The target was an XRE family transcriptional regulator.

Target sequence: MTLSEFFKSATPDERHRLAAACETSSEYLRHCVAKRRKPSPELARKLCAAEPRFTLAELRPDLWAYNSPNEASS

Starting minibinder sequence: MNPALRVALQNYRNYKKWRRENVGDGPLTKDDVAILSTILEQLTETEKKVTDPEDLRIIRRLKRRIERILAQQ

Modelled complex:
Amino acid sequence: MTLSEFFKSATPDERHRLAAACETSSEYLRHCVAKRRKPSPELARKLCAAEPRFTLAELRPDLWAYNSPNEASS
Amino acid sequence: MNPALRVALQNYRNYKKWRRENVGDGPLTKDDVAILSTILEQLTETEKKVTDPEDLRIIRRLKRRIERILAQQ
């Protein structure tokens, strides 16, 4: 699950809770989505801890290799 | 080589590239610690599942290297 996908379904309250758990603001997270900006390595780790549907490989593919190829291409 | 070990090695290579591009010769940042801690966790879980002695040597060597880096503050 990517941050963009989360924002498609999340209520403002859910966004604020996620942001608080990650010690950031919902506005900063929305800005990352809007500008296609990747979260920092530390923020990505916090996101995964707060919302288990996130994966490091999807949040920072430049740092985290997938263990399995994209299943759609197999 | 065990596929999870291959991923952890690639993640370590990605970390070195990231550090070179973003930090250089500076002290460890919170981002360095976050990345290295994650790789160390991956290696620990992989070590539990791997029986091949060659792969175990690689895992243990890399774990020791990361632990040494993290001990430098």

Every structure and outcome described here is a prediction from a structural model, plausible but not verified by experiment.

## Design 1: position 15

The swap p.Tyr15Ile, in the binder's first helix, underperformed in silico against the starting sequence, which remained the reference. Tyr15 had only grazed the target's Leu63, and isoleucine made no lasting contact. Binder Ile35 also lost its packing against Leu63, so the tyrosine may have helped organize this hydrophobic patch despite touching so little of it.

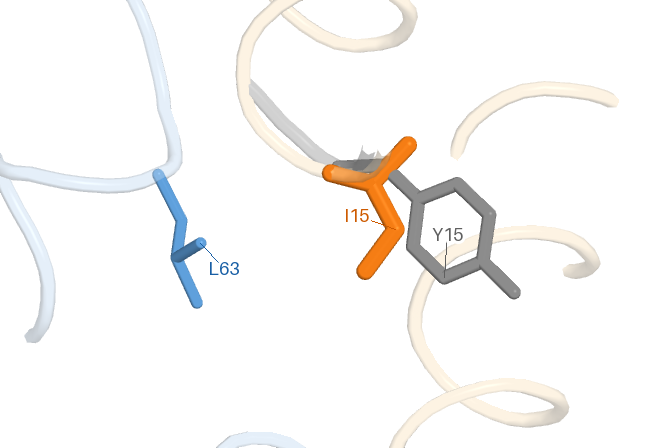
The p.Tyr15Ile swap, with the old side chain in gray, the new one in orange and target Leu63 in blue. Each close-up shows one of several predicted models, with close polar atoms joined by dashes; the description keeps to bonds found in a majority of the models.

## Design 2: position 34

With p.Ala34Phe in the second helix, the design ran about level with the reference and was set aside. Ala34 lay against target Glu42 and made a backbone hydrogen bond to target Arg45. Phenylalanine packed against both, but the hydrogen bond was gone, in what looked like an even trade.

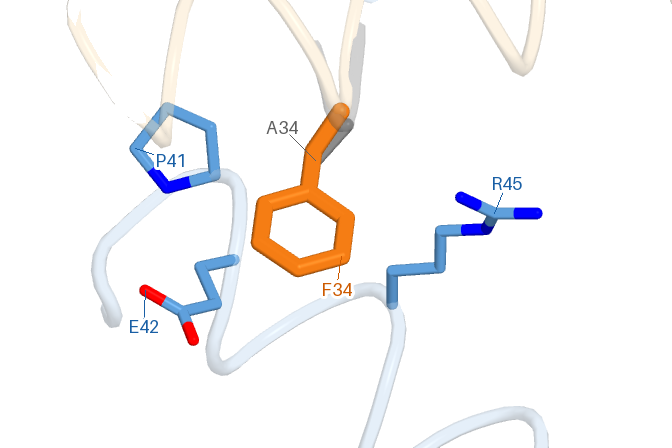
The p.Ala34Phe swap beside target Pro41, Glu42 and Arg45.

## Design 3: position 3

Near the start of the first helix, p.Pro3Glu made no appreciable difference in silico and was not kept. Proline had brushed target Asn67, and glutamate brushed target Pro69 instead. Neither seemed engaged enough to matter.

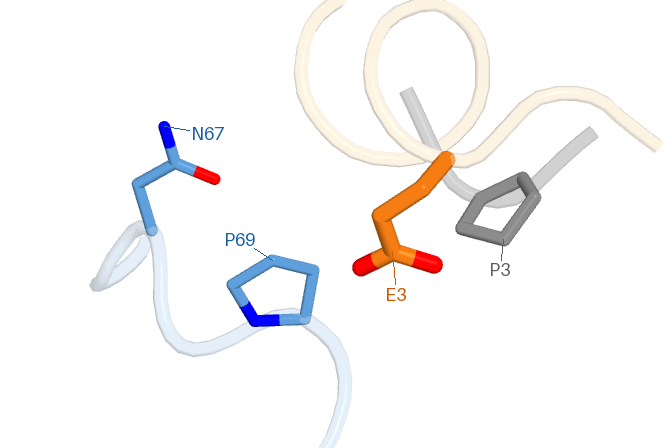
The p.Pro3Glu swap with target Asn67 and Pro69.

## Design 4: position 38

The second-helix swap p.Thr38Phe outperformed the reference in silico and was carried forward. Thr38 had hydrogen-bonded to target Arg45 and rested against Trp64. Phenylalanine gave up that bond but packed against the target's Arg45, Leu56 and Trp64, while binder Ser37 picked up a hydrogen bond to Arg45. The ring probably filled a largely hydrophobic surface that threonine was too small to cover, with the serine taking over the polar role.

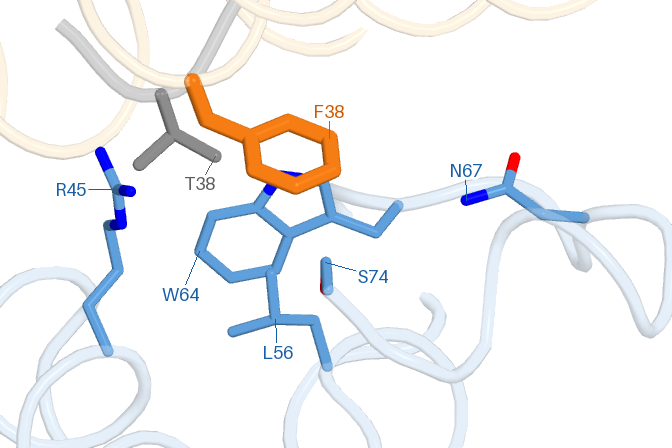
The p.Thr38Phe swap among target Arg45, Leu56, Trp64, Asn67 and Ser74.

## Design 5: position 41

A turn farther along the helix, p.Glu41Arg outperformed the Phe38 design in silico and gave a new reference. Glu41 had formed a salt bridge with target Arg45, whereas arginine only skimmed Ala72, Ser73 and Ser74 at the target's C terminus. Trading a salt bridge for such light contacts would ordinarily look costly, so the contacts did not explain the gain.

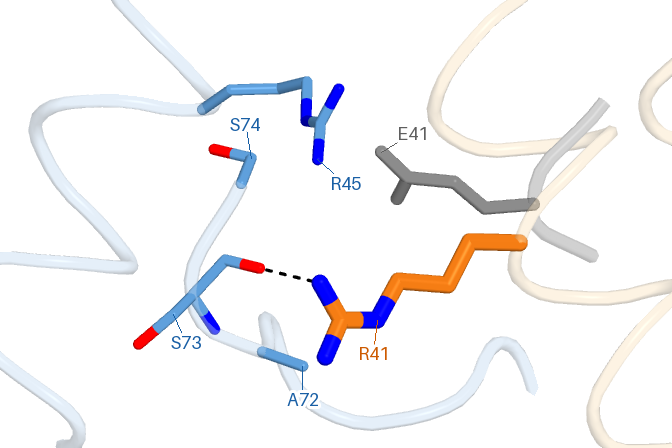
The p.Glu41Arg swap with target Arg45, Ala72, Ser73 and Ser74.

## Design 6: positions 37 and 38

The adjacent second-helix swaps p.Ser37Gln + p.Phe38Tyr underperformed by a wide margin in silico and were dropped. Glutamine lost the serine's hydrogen bond to target Arg45 and scarcely reached that residue. Tyrosine still packed against target Leu56 and Trp64, but exchanged packing with Arg45, Ser68 and Pro69 for contact with Glu71 and a hydrogen bond to the Pro69 backbone. Binder Ile35 also came away from Trp64. A looser hold on Arg45 and Trp64 could account for the loss, though neither swap was tested alone.

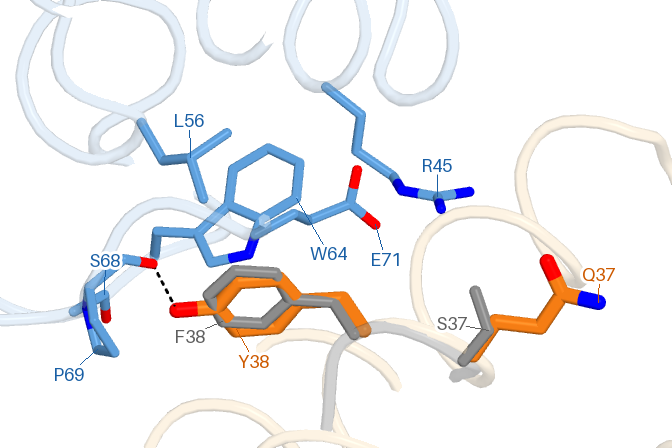
The p.Ser37Gln + p.Phe38Tyr swaps with target Arg45, Leu56, Trp64, Ser68, Pro69 and Glu71.

## Design 7: position 52

In a binder loop, p.Asp52Ser roughly matched the reference in silico and was not adopted. Neither side chain had a persistent contact with the target, which probably explains why removing the charge mattered so little.

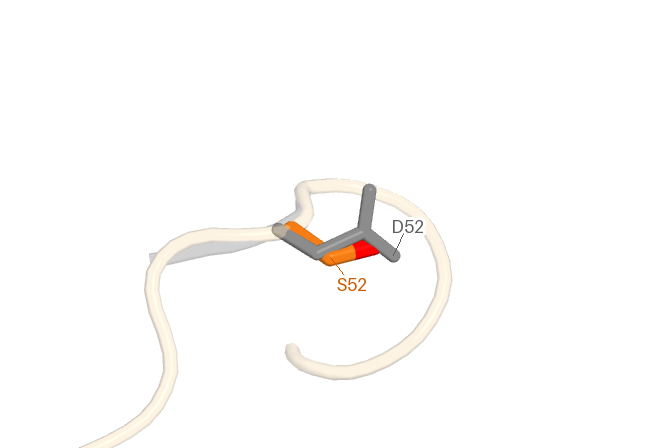
The p.Asp52Ser swap, with no target residue near enough to draw.

## Design 8: positions 16 and 25

The pair p.Lys16Arg + p.Asp25Ser, in the first helix and the following loop, left the computed standing essentially unchanged, and the reference stayed. One swap preserved a positive charge and the other removed a negative one, but neither position engaged the target before or after.

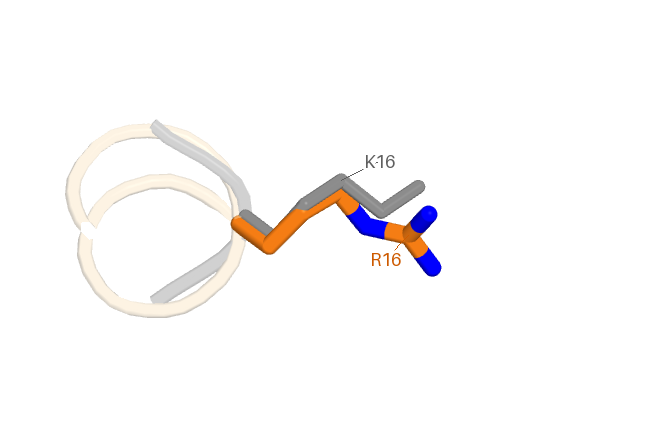
The p.Lys16Arg swap, with no target residue within drawing range.

## Design 9: positions 11 and 34

Combining p.Asn11Lys + p.Ala34Ile, in the first and second helices, gave a design that greatly underperformed in silico and was discarded. In the reference, Asn11 lay against target Trp64 and hydrogen-bonded to the target's Ala65 backbone and Ser68, while Ala34 met target Glu42 and Arg45. The variant could not be placed reliably on the target, so there were no new contacts to read. A long, charged lysine might have broken the asparagine's bonds, but the branched isoleucine could also have contributed.

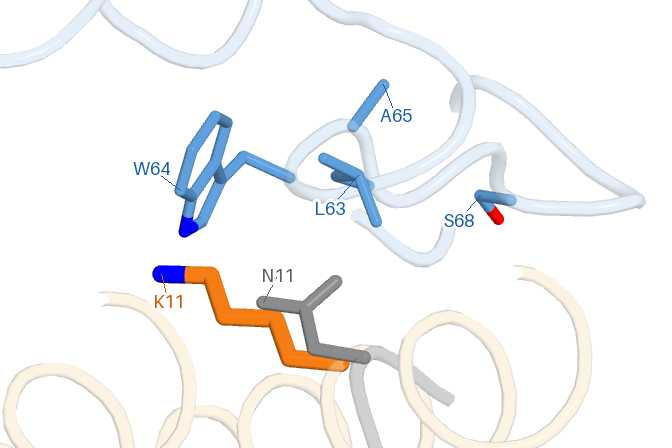
The p.Asn11Lys swap with target Leu63, Trp64, Ala65 and Ser68.

## Design 10: position 14

On its own, the first-helix swap p.Asn14Leu underperformed the reference severely in silico and was rejected. Asn14 had packed against target Asp62 and Leu63 and hydrogen-bonded to the Leu63 backbone. With leucine, the model found no trustworthy binding arrangement. Leucine is similar in size but its side chain cannot hydrogen-bond, which suggested that the amide's grip on the target backbone helped position the binder.

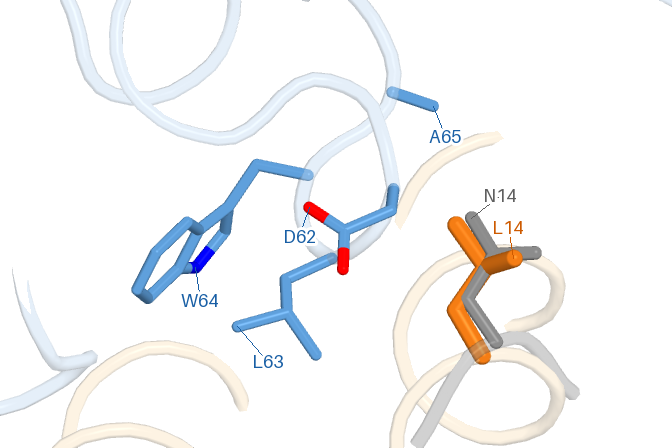
The p.Asn14Leu swap beside target Asp62, Leu63, Trp64 and Ala65.

## Design 11: positions 6 and 52

The design carrying p.Arg6Met + p.Asp52Ser performed much like the reference in silico, and neither swap was retained. Although position 6 was on the first helix, neither arginine nor methionine held a contact with the target there. The loop serine again made none.

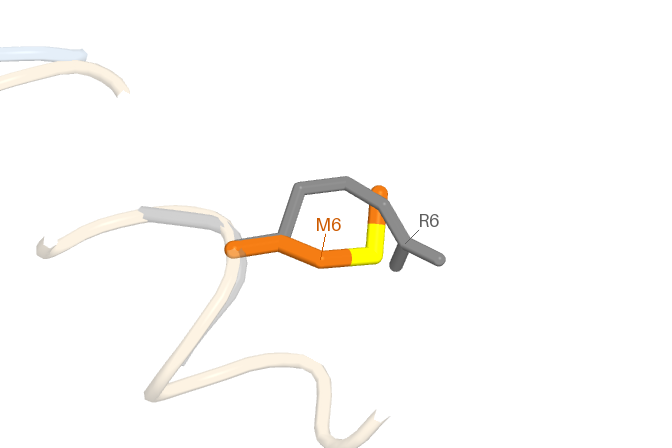
The p.Arg6Met swap, with no target residue close enough to show.

## Design 12: positions 41 and 46

In the second helix, p.Arg41Glu + p.Thr46Ile underperformed in silico, so the reference kept Arg41 and Thr46. Glutamate recovered its salt bridge to target Arg45, and position 46 stayed out of the interface. However, binder Asn11 lost its hydrogen bond to target Ser68, and binder Phe38 and Gln42 both lost their packing against target Pro69. An effect of Ile46 could not be excluded, but the result agreed with design 5 and hinted that Arg41 helped the target's C-terminal loop settle against the binder.

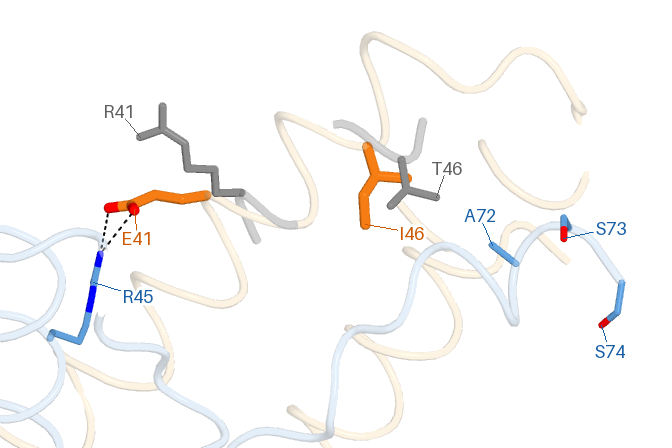
The p.Arg41Glu + p.Thr46Ile swaps with target Arg45, Ala72, Ser73 and Ser74.

## Design 13: position 56

Little changed in silico with p.Leu56Lys, in the binder's third helix, and the reference stood. Neither the hydrophobic leucine nor the charged lysine was in sustained contact with the target, consistent with a position outside the interface.

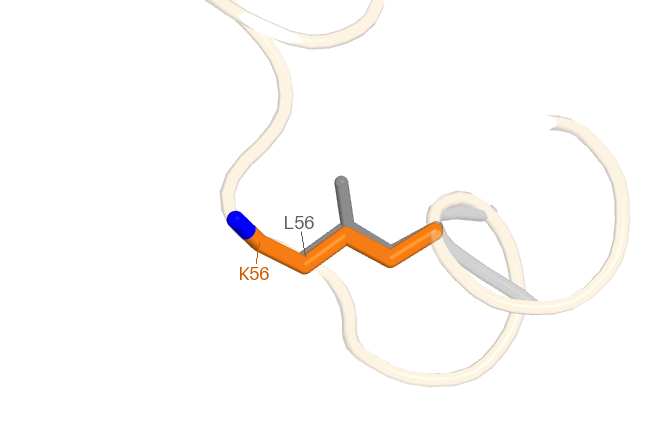
The binder's p.Leu56Lys swap, with no target residue near enough to appear.

## Design 14: position 11

Back in the first helix, p.Asn11Asp underperformed heavily in silico and was not carried forward. Asparagine's contacts with target Trp64, Ala65 and Ser68 gave way to a complex too uncertain to interpret. Aspartate has almost the same shape, but it is charged and lacks the amide group that can donate a hydrogen bond to a backbone carbonyl. Together with the lysine in design 9, this pointed to a need for a compact, neutral donor.

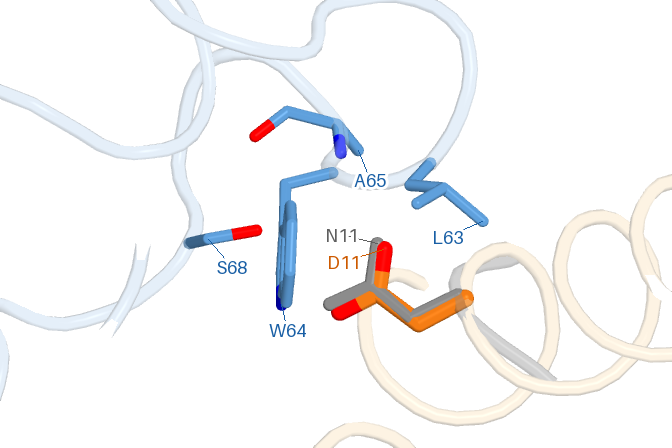
The p.Asn11Asp variant laid onto the earlier design's pose, with target Leu63, Trp64, Ala65 and Ser68.

## Design 15: positions 15 and 34

With p.Tyr15Phe + p.Ala34Ser, in the first and second helices, the design underperformed by a large margin in silico, leaving the reference in place. Phenylalanine lost the tyrosine's light touch on target Leu63, while serine kept alanine's contacts with target Glu42 and Arg45. Elsewhere, binder Asp31 lost its hydrogen bond to the Glu42 backbone, and binder Ile35 its packing against target Trp64. As in design 1, replacing Tyr15 coincided with poorer Ile35 packing, so its hydroxyl may have had a supporting role. A polar serine next to Ile35 could equally have been responsible.

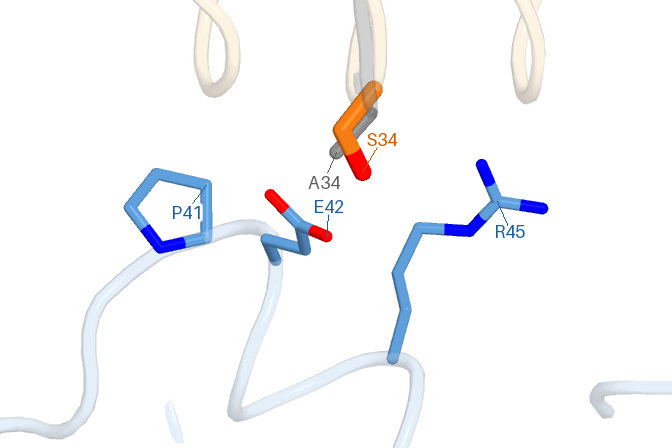
The p.Ala34Ser swap beside target Pro41, Glu42 and Arg45.

## Design 16: positions 28 and 42

With p.Leu28Tyr + p.Gln42Met, in a loop and the second helix, the design outperformed the reference in silico and replaced it. Position 28 made no stable target contact with either residue. Methionine packed against target Pro69 as glutamine had, and its nonpolar side chain plausibly suited the proline ring better. Binder Phe38 also gained packing against target Glu71, while binder Gln10 left target Ala65. Because the swaps came together, neither could be given the credit.

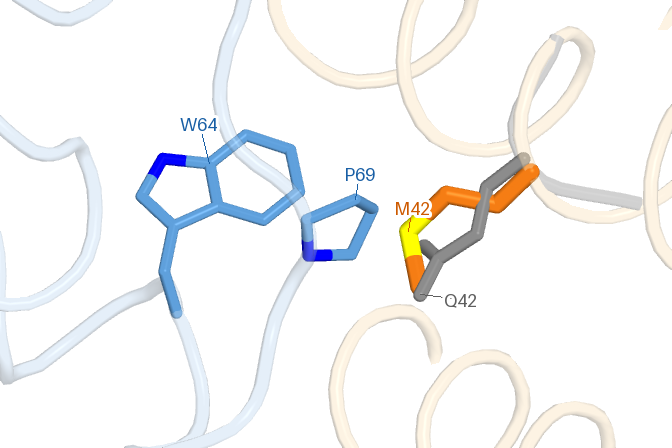
The p.Gln42Met swap with target Trp64 and Pro69.

## The best design and what the target favored

Design 16 was the best overall. It carried p.Leu28Tyr + p.Thr38Phe + p.Glu41Arg + p.Gln42Met and far outperformed the starting sequence in silico, with a confidently predicted interface.

Final sequence: MNPALRVALQNYRNYKKWRRENVGDGPYTKDDVAILSFILRMLTETEKKVTDPEDLRIIRRLKRRIERILAQQ

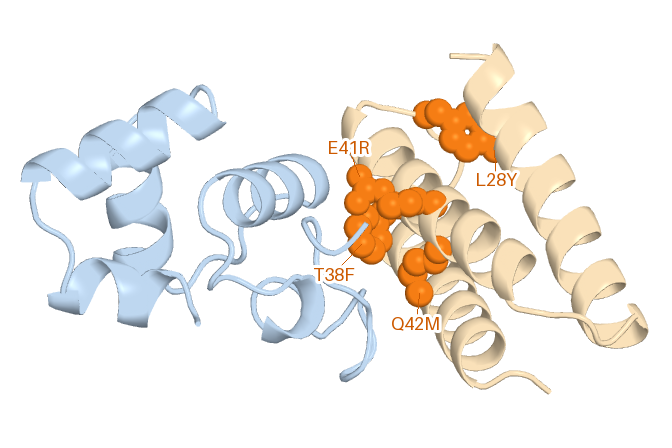
The whole final complex, with the target in pale blue, the binder in pale orange and the side chains that differ from the start as orange spheres.

On the binder's first helix, the predictions favored neutral amides facing the target's loop backbone, with Asn11 bonding to Ala65 and Asn14 to Leu63. Hydrophobic packing accompanied these bonds: binder Trp18 and Ile35 covered target Pro41 and Leu63, and binder Ile35 and Ile39 met target Trp64, although none of these hydrophobic residues was varied.

On the second helix, they favored phenylalanine at 38 against target Arg45, Leu56 and Trp64, with Ser37 hydrogen-bonding to Arg45. Binder Asp31 and Ala34 held the region around target Glu42, and position 34 also tolerated phenylalanine. Arginine was preferred to glutamate at 41. In the final model it formed a salt bridge with target Glu71 and a hydrogen bond to that residue's backbone, despite lying near the like charge of Arg45. Methionine at 42, against target Pro69, was favored in combination with Tyr28.

Swaps confined to positions away from the interface made little difference. The predictions argued against a charge at 11, leucine at 14 and replacing Tyr15, and against the pairings of Gln37 with Tyr38 and Phe15 with Ser34. Above all, they favored keeping both asparagines while extending nonpolar packing around the target's Trp64 and Pro69.